Side-chain replacements in a minibinder against a histidine phosphatase family protein

The target is a histidine phosphatase family protein from a Myxococcales bacterium.

Target sequence: MKLELGSILLATVLGGCATAPVCPEPPAPLVATSEAPATSSTSAEVPEAEPAGAATVVILVRHAEKAADGSGDPPLTERGQRRAECLATLLRPFAPDHLLTSQYQRTRATLEPLARATGLTPRVIDASDDEAWARALHQLPPGSRAVVSGHSNTLPIWVAALGVELGGLDAEGNIPHDDYDRMIQVVIDVRGRTVTSFTTAYCVEPEPALAGR

Starting binder: MDREIERKILKLVRAGLSEPEIMFLLRFFVNEIVRNSGGDDERFRRRIEIKLRILIRRLQRRVRRA

In silico complex, binder last:
Amino acid sequence: MKLELGSILLATVLGGCATAPVCPEPPAPLVATSEAPATSSTSAEVPEAEPAGAATVVILVRHAEKAADGSGDPPLTERGQRRAECLATLLRPFAPDHLLTSQYQRTRATLEPLARATGLTPRVIDASDDEAWARALHQLPPGSRAVVSGHSNTLPIWVAALGVELGGLDAEGNIPHDDYDRMIQVVIDVRGRTVTSFTTAYCVEPEPALAGR
Amino acid sequence: MDREIERKILKLVRAGLSEPEIMFLLRFFVNEIVRNSGGDDERFRRRIEIKLRILIRRLQRRVRRA
């Protein structure tokens, strides 16, 4: 067995909310959520535990490769377009029910193939409005499957609102400018608490010299 | 099986994710492992996936027994 699963998972340095000062809000917004009683599934145990299928999963990516045209809102390159198509293929089995993007053409285009494949209309939130982003992510209904397209300088902030500290950032705290391969997966329980996260690569293209083999 | 992976999977099971959903989230790690091992060994991929499904089902039974 050539398995080194532990090494790969351990490369995800983040996940600790332990020292985050923003976490101390009372965990009990316990509202008399009038439970719409689709089912009461378990009665034999004293579970804090799971209503089945109620975990929320958020997948976050940086916009795909963009043109170097000097504008403030460049389109995707051909490579960026291939990445967007590849993302849609990878995420069809995820069956997302929410797509969220910033207002820029590059972030919207990154989700466009997935939006077409799912029939969803992406929700647009201003990239600079960190409070609106935090609110949108926290207000996802329990059981949501969401996909986010963001930026190298915004994703660290947005996932921090979910209690996730990204590793592998540059000296300014951003995703490195040449890193378009990063997929961040965040799992949130029914109480809105992040229980784990993963960072992996997706849709990695070989270098052109290697691709000729 | 690495205990760190087992702990992560247990968290996913406790969060109520199904086996297909957990396998989906883990598939990116499986793809990366297979690529790093030489890139085209479907028997190797299948063995990893079988071990993960067995582990998931064991952890699901453990959580239900609690």

Structures and binding changes alike are computed, not measured, and reflect a model's judgment of each variant's interface.

The first mutant, L12->F in binder helix 1, is expected to hurt binding. Leucine packs against target V187, T196 and F198, whereas phenylalanine keeps V187 and T196 but loses F198 as the binder shifts. The rigid ring probably fits this surface less well, despite new packing from helix 2. The starting design remains the incumbent, the best so far.

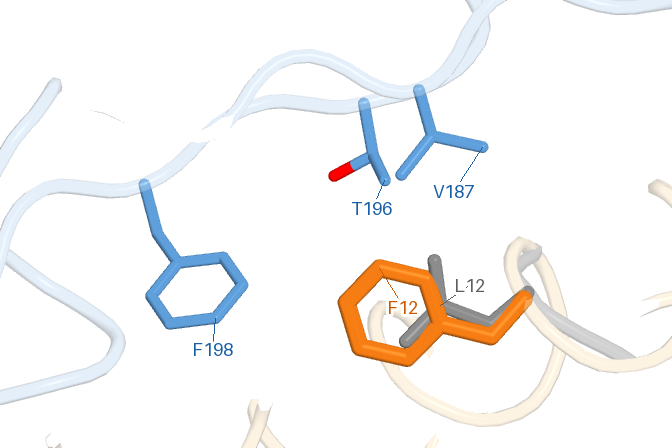
L12->F near target V187, T196 and F198, with the old side chain gray, the new one orange and target residues blue. These views use one predicted model apiece and draw its polar contacts as dashes; the text follows the consensus of the predictions, so the two can differ.

I48->V, in binder helix 3, is expected to make little difference. Neither side chain holds steady contact with the target, so the lost methyl group has no obvious role in recognition. The pose shifts, costing binder K8 its hydrogen bond to target T196, and the replacement is not kept.

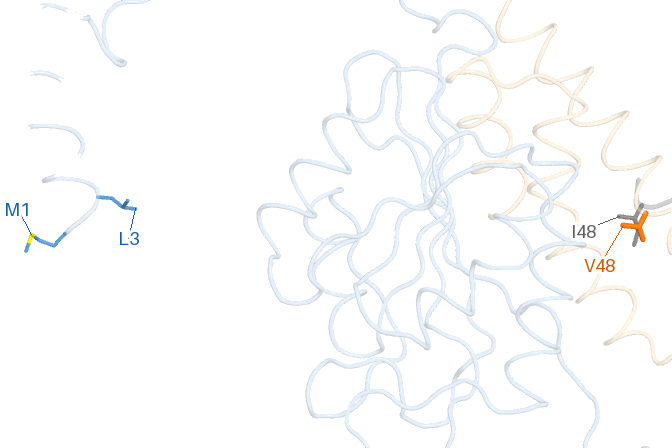
I48->V with target M1 and L3.

E32->D, in binder helix 2, also leaves predicted binding about level. Glutamate only grazes target I8, T200 and A201, and the shorter aspartate grazes the last two. The charge is conserved and there is little contact to lose in this pose. E32 stays.

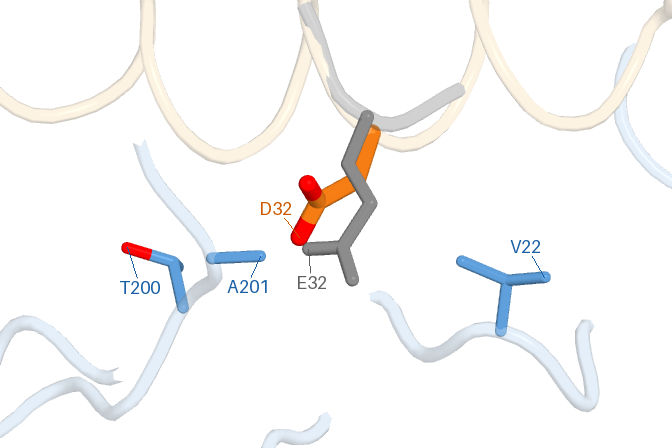
E32->D with target V22, T200 and A201.

Pairing F44->V with I48->A is expected to be neutral. Both replacements shrink helix 3 side chains that make no lasting target contact before or after, which suggests that recognition depends little on them. Neither is retained.

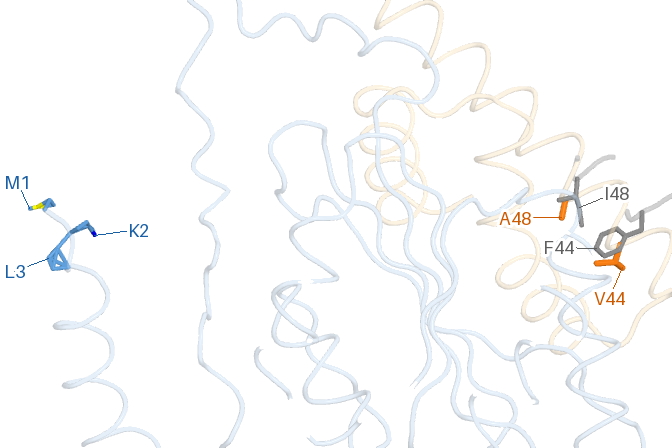
F44->V and I48->A with target M1, K2 and L3.

For L25->F, in binder helix 2, little net change is expected. Leucine brushes target V57, Q185 and V187; phenylalanine packs on both valines and forms a backbone hydrogen bond to Q185. However, the shifted binder loses the hydrogen bond from its K8 to target T196 and the salt bridge from its E21 to target R145. Gains and losses may cancel, and the incumbent stands.

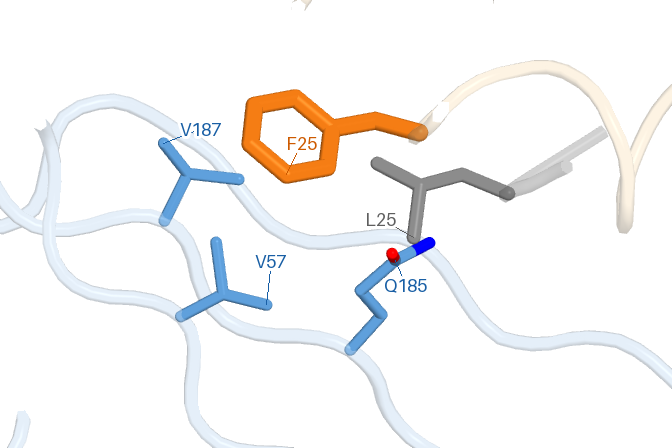
L25->F with target V57, Q185 and V187.

The mutant combining K8->Q in helix 1 with F29->L in helix 2 is expected to help. Lysine hydrogen-bonds to target T196 and the S197 backbone and packs on F198; the neutral glutamine retains just the T196 bond. At binder position 29, phenylalanine packs on target L9, while leucine also reaches F198 and T200. The more flexible leucine may settle better against that surface, but the two effects cannot be separated. This mutant becomes the incumbent.

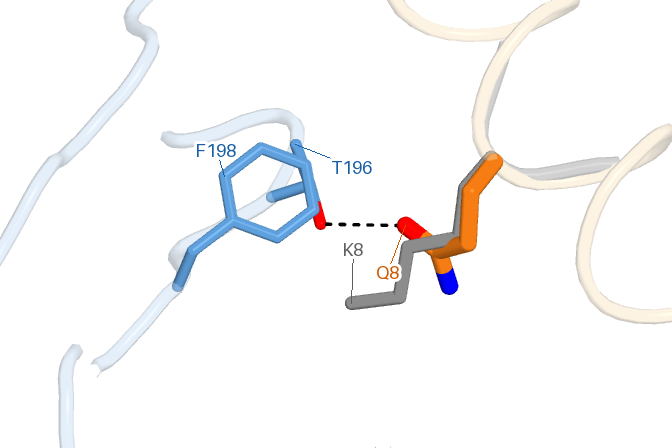
K8->Q with target T196 and F198.

K11->W, in binder helix 1, is expected to hurt badly. Lysine lightly touches target V195 and T196, and tryptophan packs on V195. Meanwhile the binder shifts, and its E32 loses both packing on target T200 and a hydrogen bond to the A201 backbone. Accommodating the bulky indole may thus disturb contacts far away. The mutant is discarded.

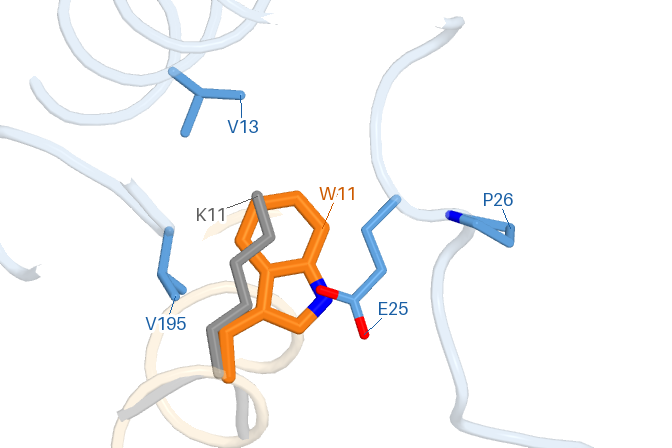
K11->W with target V13, E25, P26 and V195.

Together, D2->E and K11->R in helix 1 are expected to hurt. Binder position 2 trades packing on target T12 for a hydrogen bond to it, while arginine, like lysine, only skims target V195 and T196. Binder L29 and E32 both lose their packing on target T200, which may outweigh the new bond. Neither replacement can be blamed alone, and both are dropped.

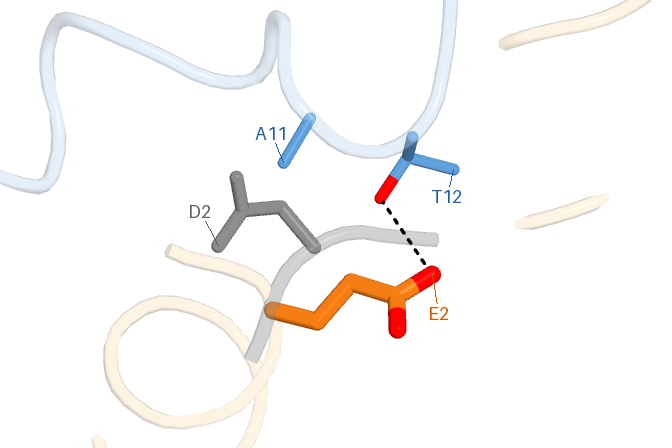
D2->E with target A11 and T12.

With A15->Y, in binder helix 1, predicted binding suffers greatly. Alanine sits in light contact with target A55, V187 and V195. The tyrosine mutant cannot be placed reliably, so its contacts are unknown, but a plausible inference is that the ring has too little room. Alanine stays.

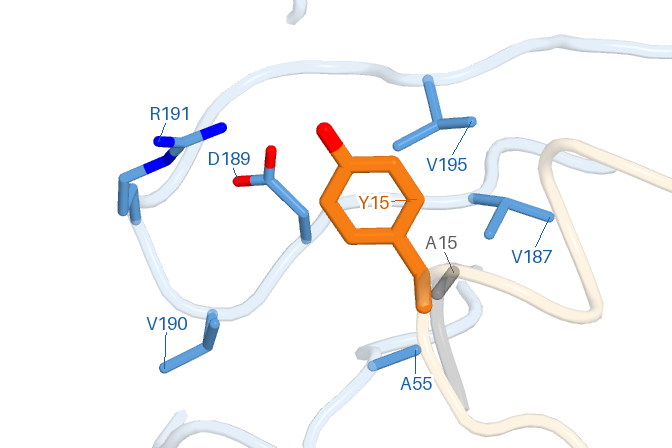
A15->Y, laid onto the incumbent's pose, with target A55, V187, D189 and V195.

L17->F, in the loop between binder helices 1 and 2, is expected to help. Leucine packs on target A55 and V187; phenylalanine keeps both and adds V195. A broad ring seems well suited to covering these small nonpolar side chains, although the binder also adopts a different pose, so the benefit may not be purely local. This mutant is the new incumbent.

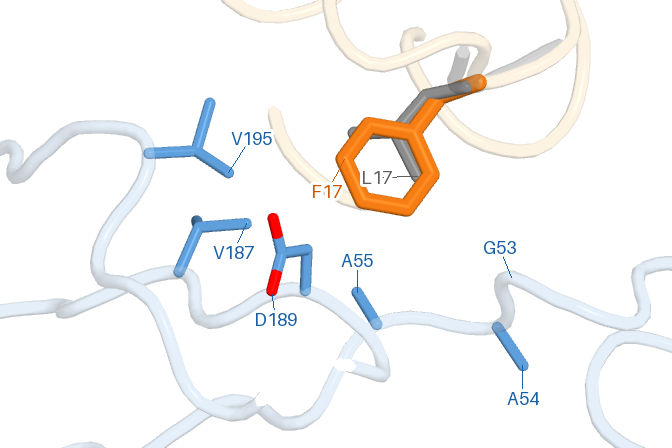
L17->F with target A55, V187, D189 and V195.

E32->T is expected to hurt. In the incumbent, glutamate packs on target T200. Threonine gives up that contact and hydrogen-bonds to the target's A201 backbone, with the binder in another pose. Its short, branched side chain is also less at home in a helix, which may contribute. Glutamate is retained.

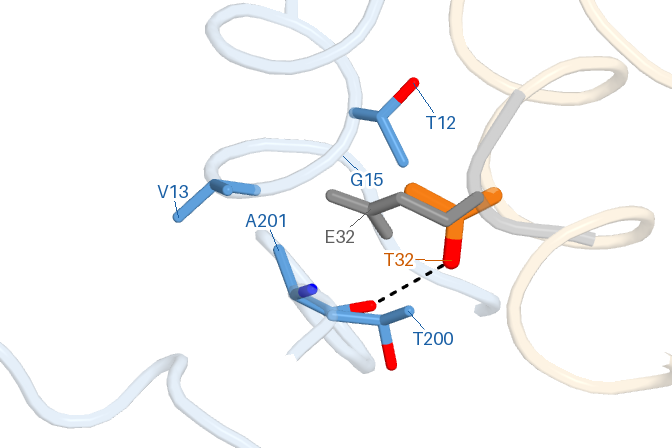
E32->T with target T12, T200 and A201.

A15->L is likewise expected to hurt. Alanine now packs on target V195, and leucine adds A55 and D189, but the binder sits differently. Taken with the tyrosine result, this suggests that a larger side chain here displaces the binder from its preferred seat, even while touching more of the target. The incumbent is unchanged.

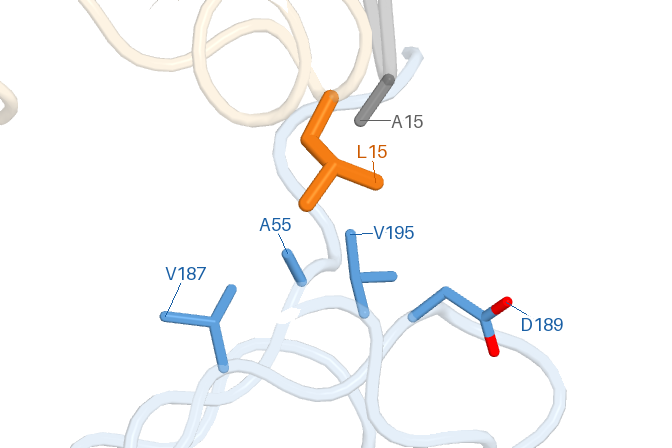
A15->L with target A55, V187, D189 and V195.

A large loss of binding is expected from E32->F. The ring keeps glutamate's packing on target T200 and adds A201, while binder I5 picks up target L9. These contacts do not explain the loss, though the position may prefer an acidic side chain. The replacement is set aside.

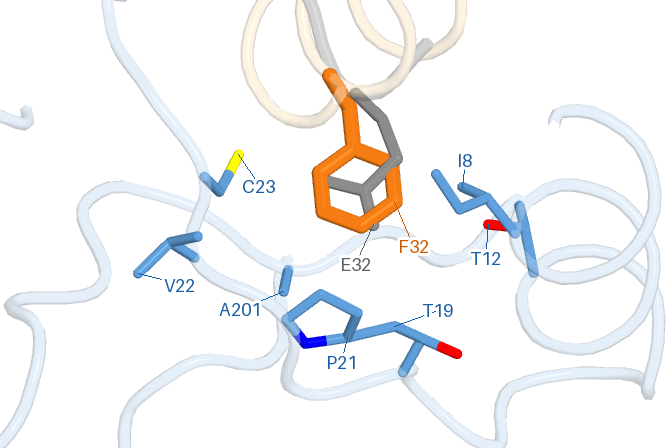
E32->F with target I8, T12, V22 and A201.

K11->D is expected to help. Lysine packs on target T196 in the incumbent, whereas aspartate only grazes V195. As the pose shifts, binder F17 gains packing on target D189. Since tryptophan fared poorly here, as did the pair containing arginine, a short side chain may let neighboring residues seat better; the reversed charge could also matter. This mutant becomes the incumbent.

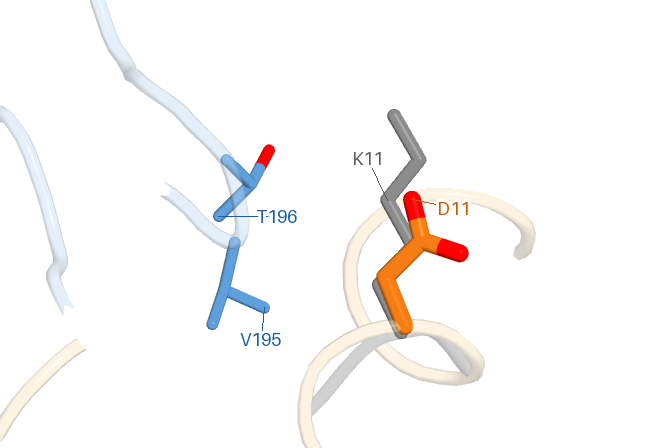
K11->D with target V195 and T196.

Combining A15->L with L26->E in binder helix 2 is expected to hurt severely. Leucine at 15 again extends alanine's contact with target V195 to A55 and D189, in a changed pose. At 26, leucine packs on target F198, but glutamate finds no steady partner. Losing that nonpolar contact probably compounds the cost of A15->L, although L26->E is not tested alone. Neither is kept.

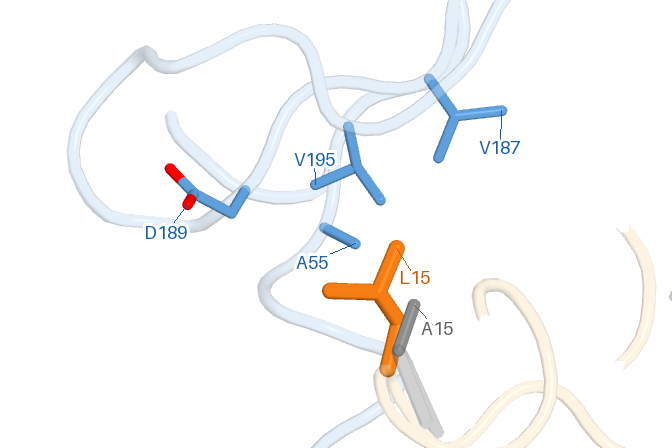
A15->L with target A55, V187, D189 and V195.

E32->Y is expected to hurt. Glutamate here packs on target T200 and hydrogen-bonds to the A201 backbone. Tyrosine packs more widely, on target I8, L10, T200 and A201, but lacks the hydrogen bond. With threonine and phenylalanine also unfavorable and aspartate neutral in an earlier background, the position appears to prefer an acid. The incumbent stands.

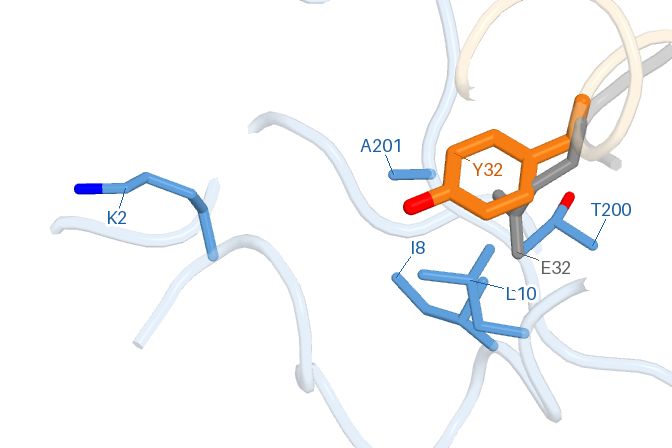
E32->Y with target I8, L10, T200 and A201.

The best design overall carries K8->Q, K11->D, L17->F and F29->L. It is expected to bind far better than the starting design, and its interface is modelled with confidence.

Final binder: MDREIERQILDLVRAGFSEPEIMFLLRFLVNEIVRNSGGDDERFRRRIEIKLRILIRRLQRRVRRA

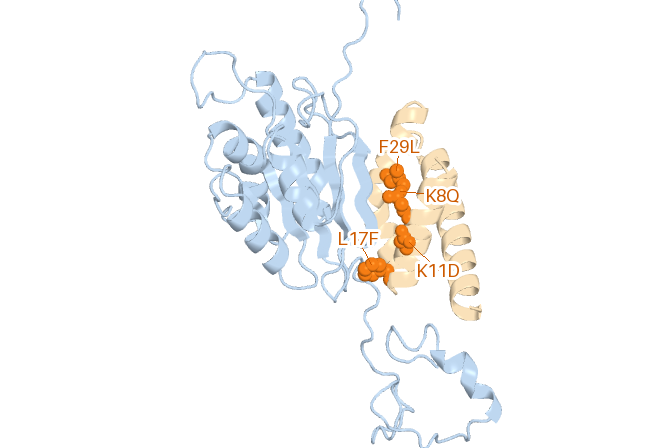
The final complex, with the target pale blue, the binder pale orange and side chains that differ from the start as orange spheres.

For this target, the predictions favor nonpolar side chains laid across its strands by binder helices 1 and 2 and the connecting loop. Binder L12, A15, F17 and L25 cover the patch formed by target A55, V187 and V195, with leucine preferred at 12, a small residue at 15 and an aromatic ring at 17. Binder L26 and L29 pack on target F198. Binder F24 and F28, never varied, meet target F94, and F28 also contacts target I59, L90, L91 and M183.

Polar side chains complete the modelled interface. Binder Q8 hydrogen-bonds to target T196 and the S197 backbone, binder E32 and R35 bond to the target's A201 backbone, and a short acidic residue is favored at binder position 11. Trimming binder positions 44 and 48 offers no predicted gain. The predictions argue against bulk at 11, 12 and 15, against threonine or aromatic rings at 32, and probably against charge at 26. Added contacts are a poor guide on their own, since several mutants that touch more of the target are expected to bind less well.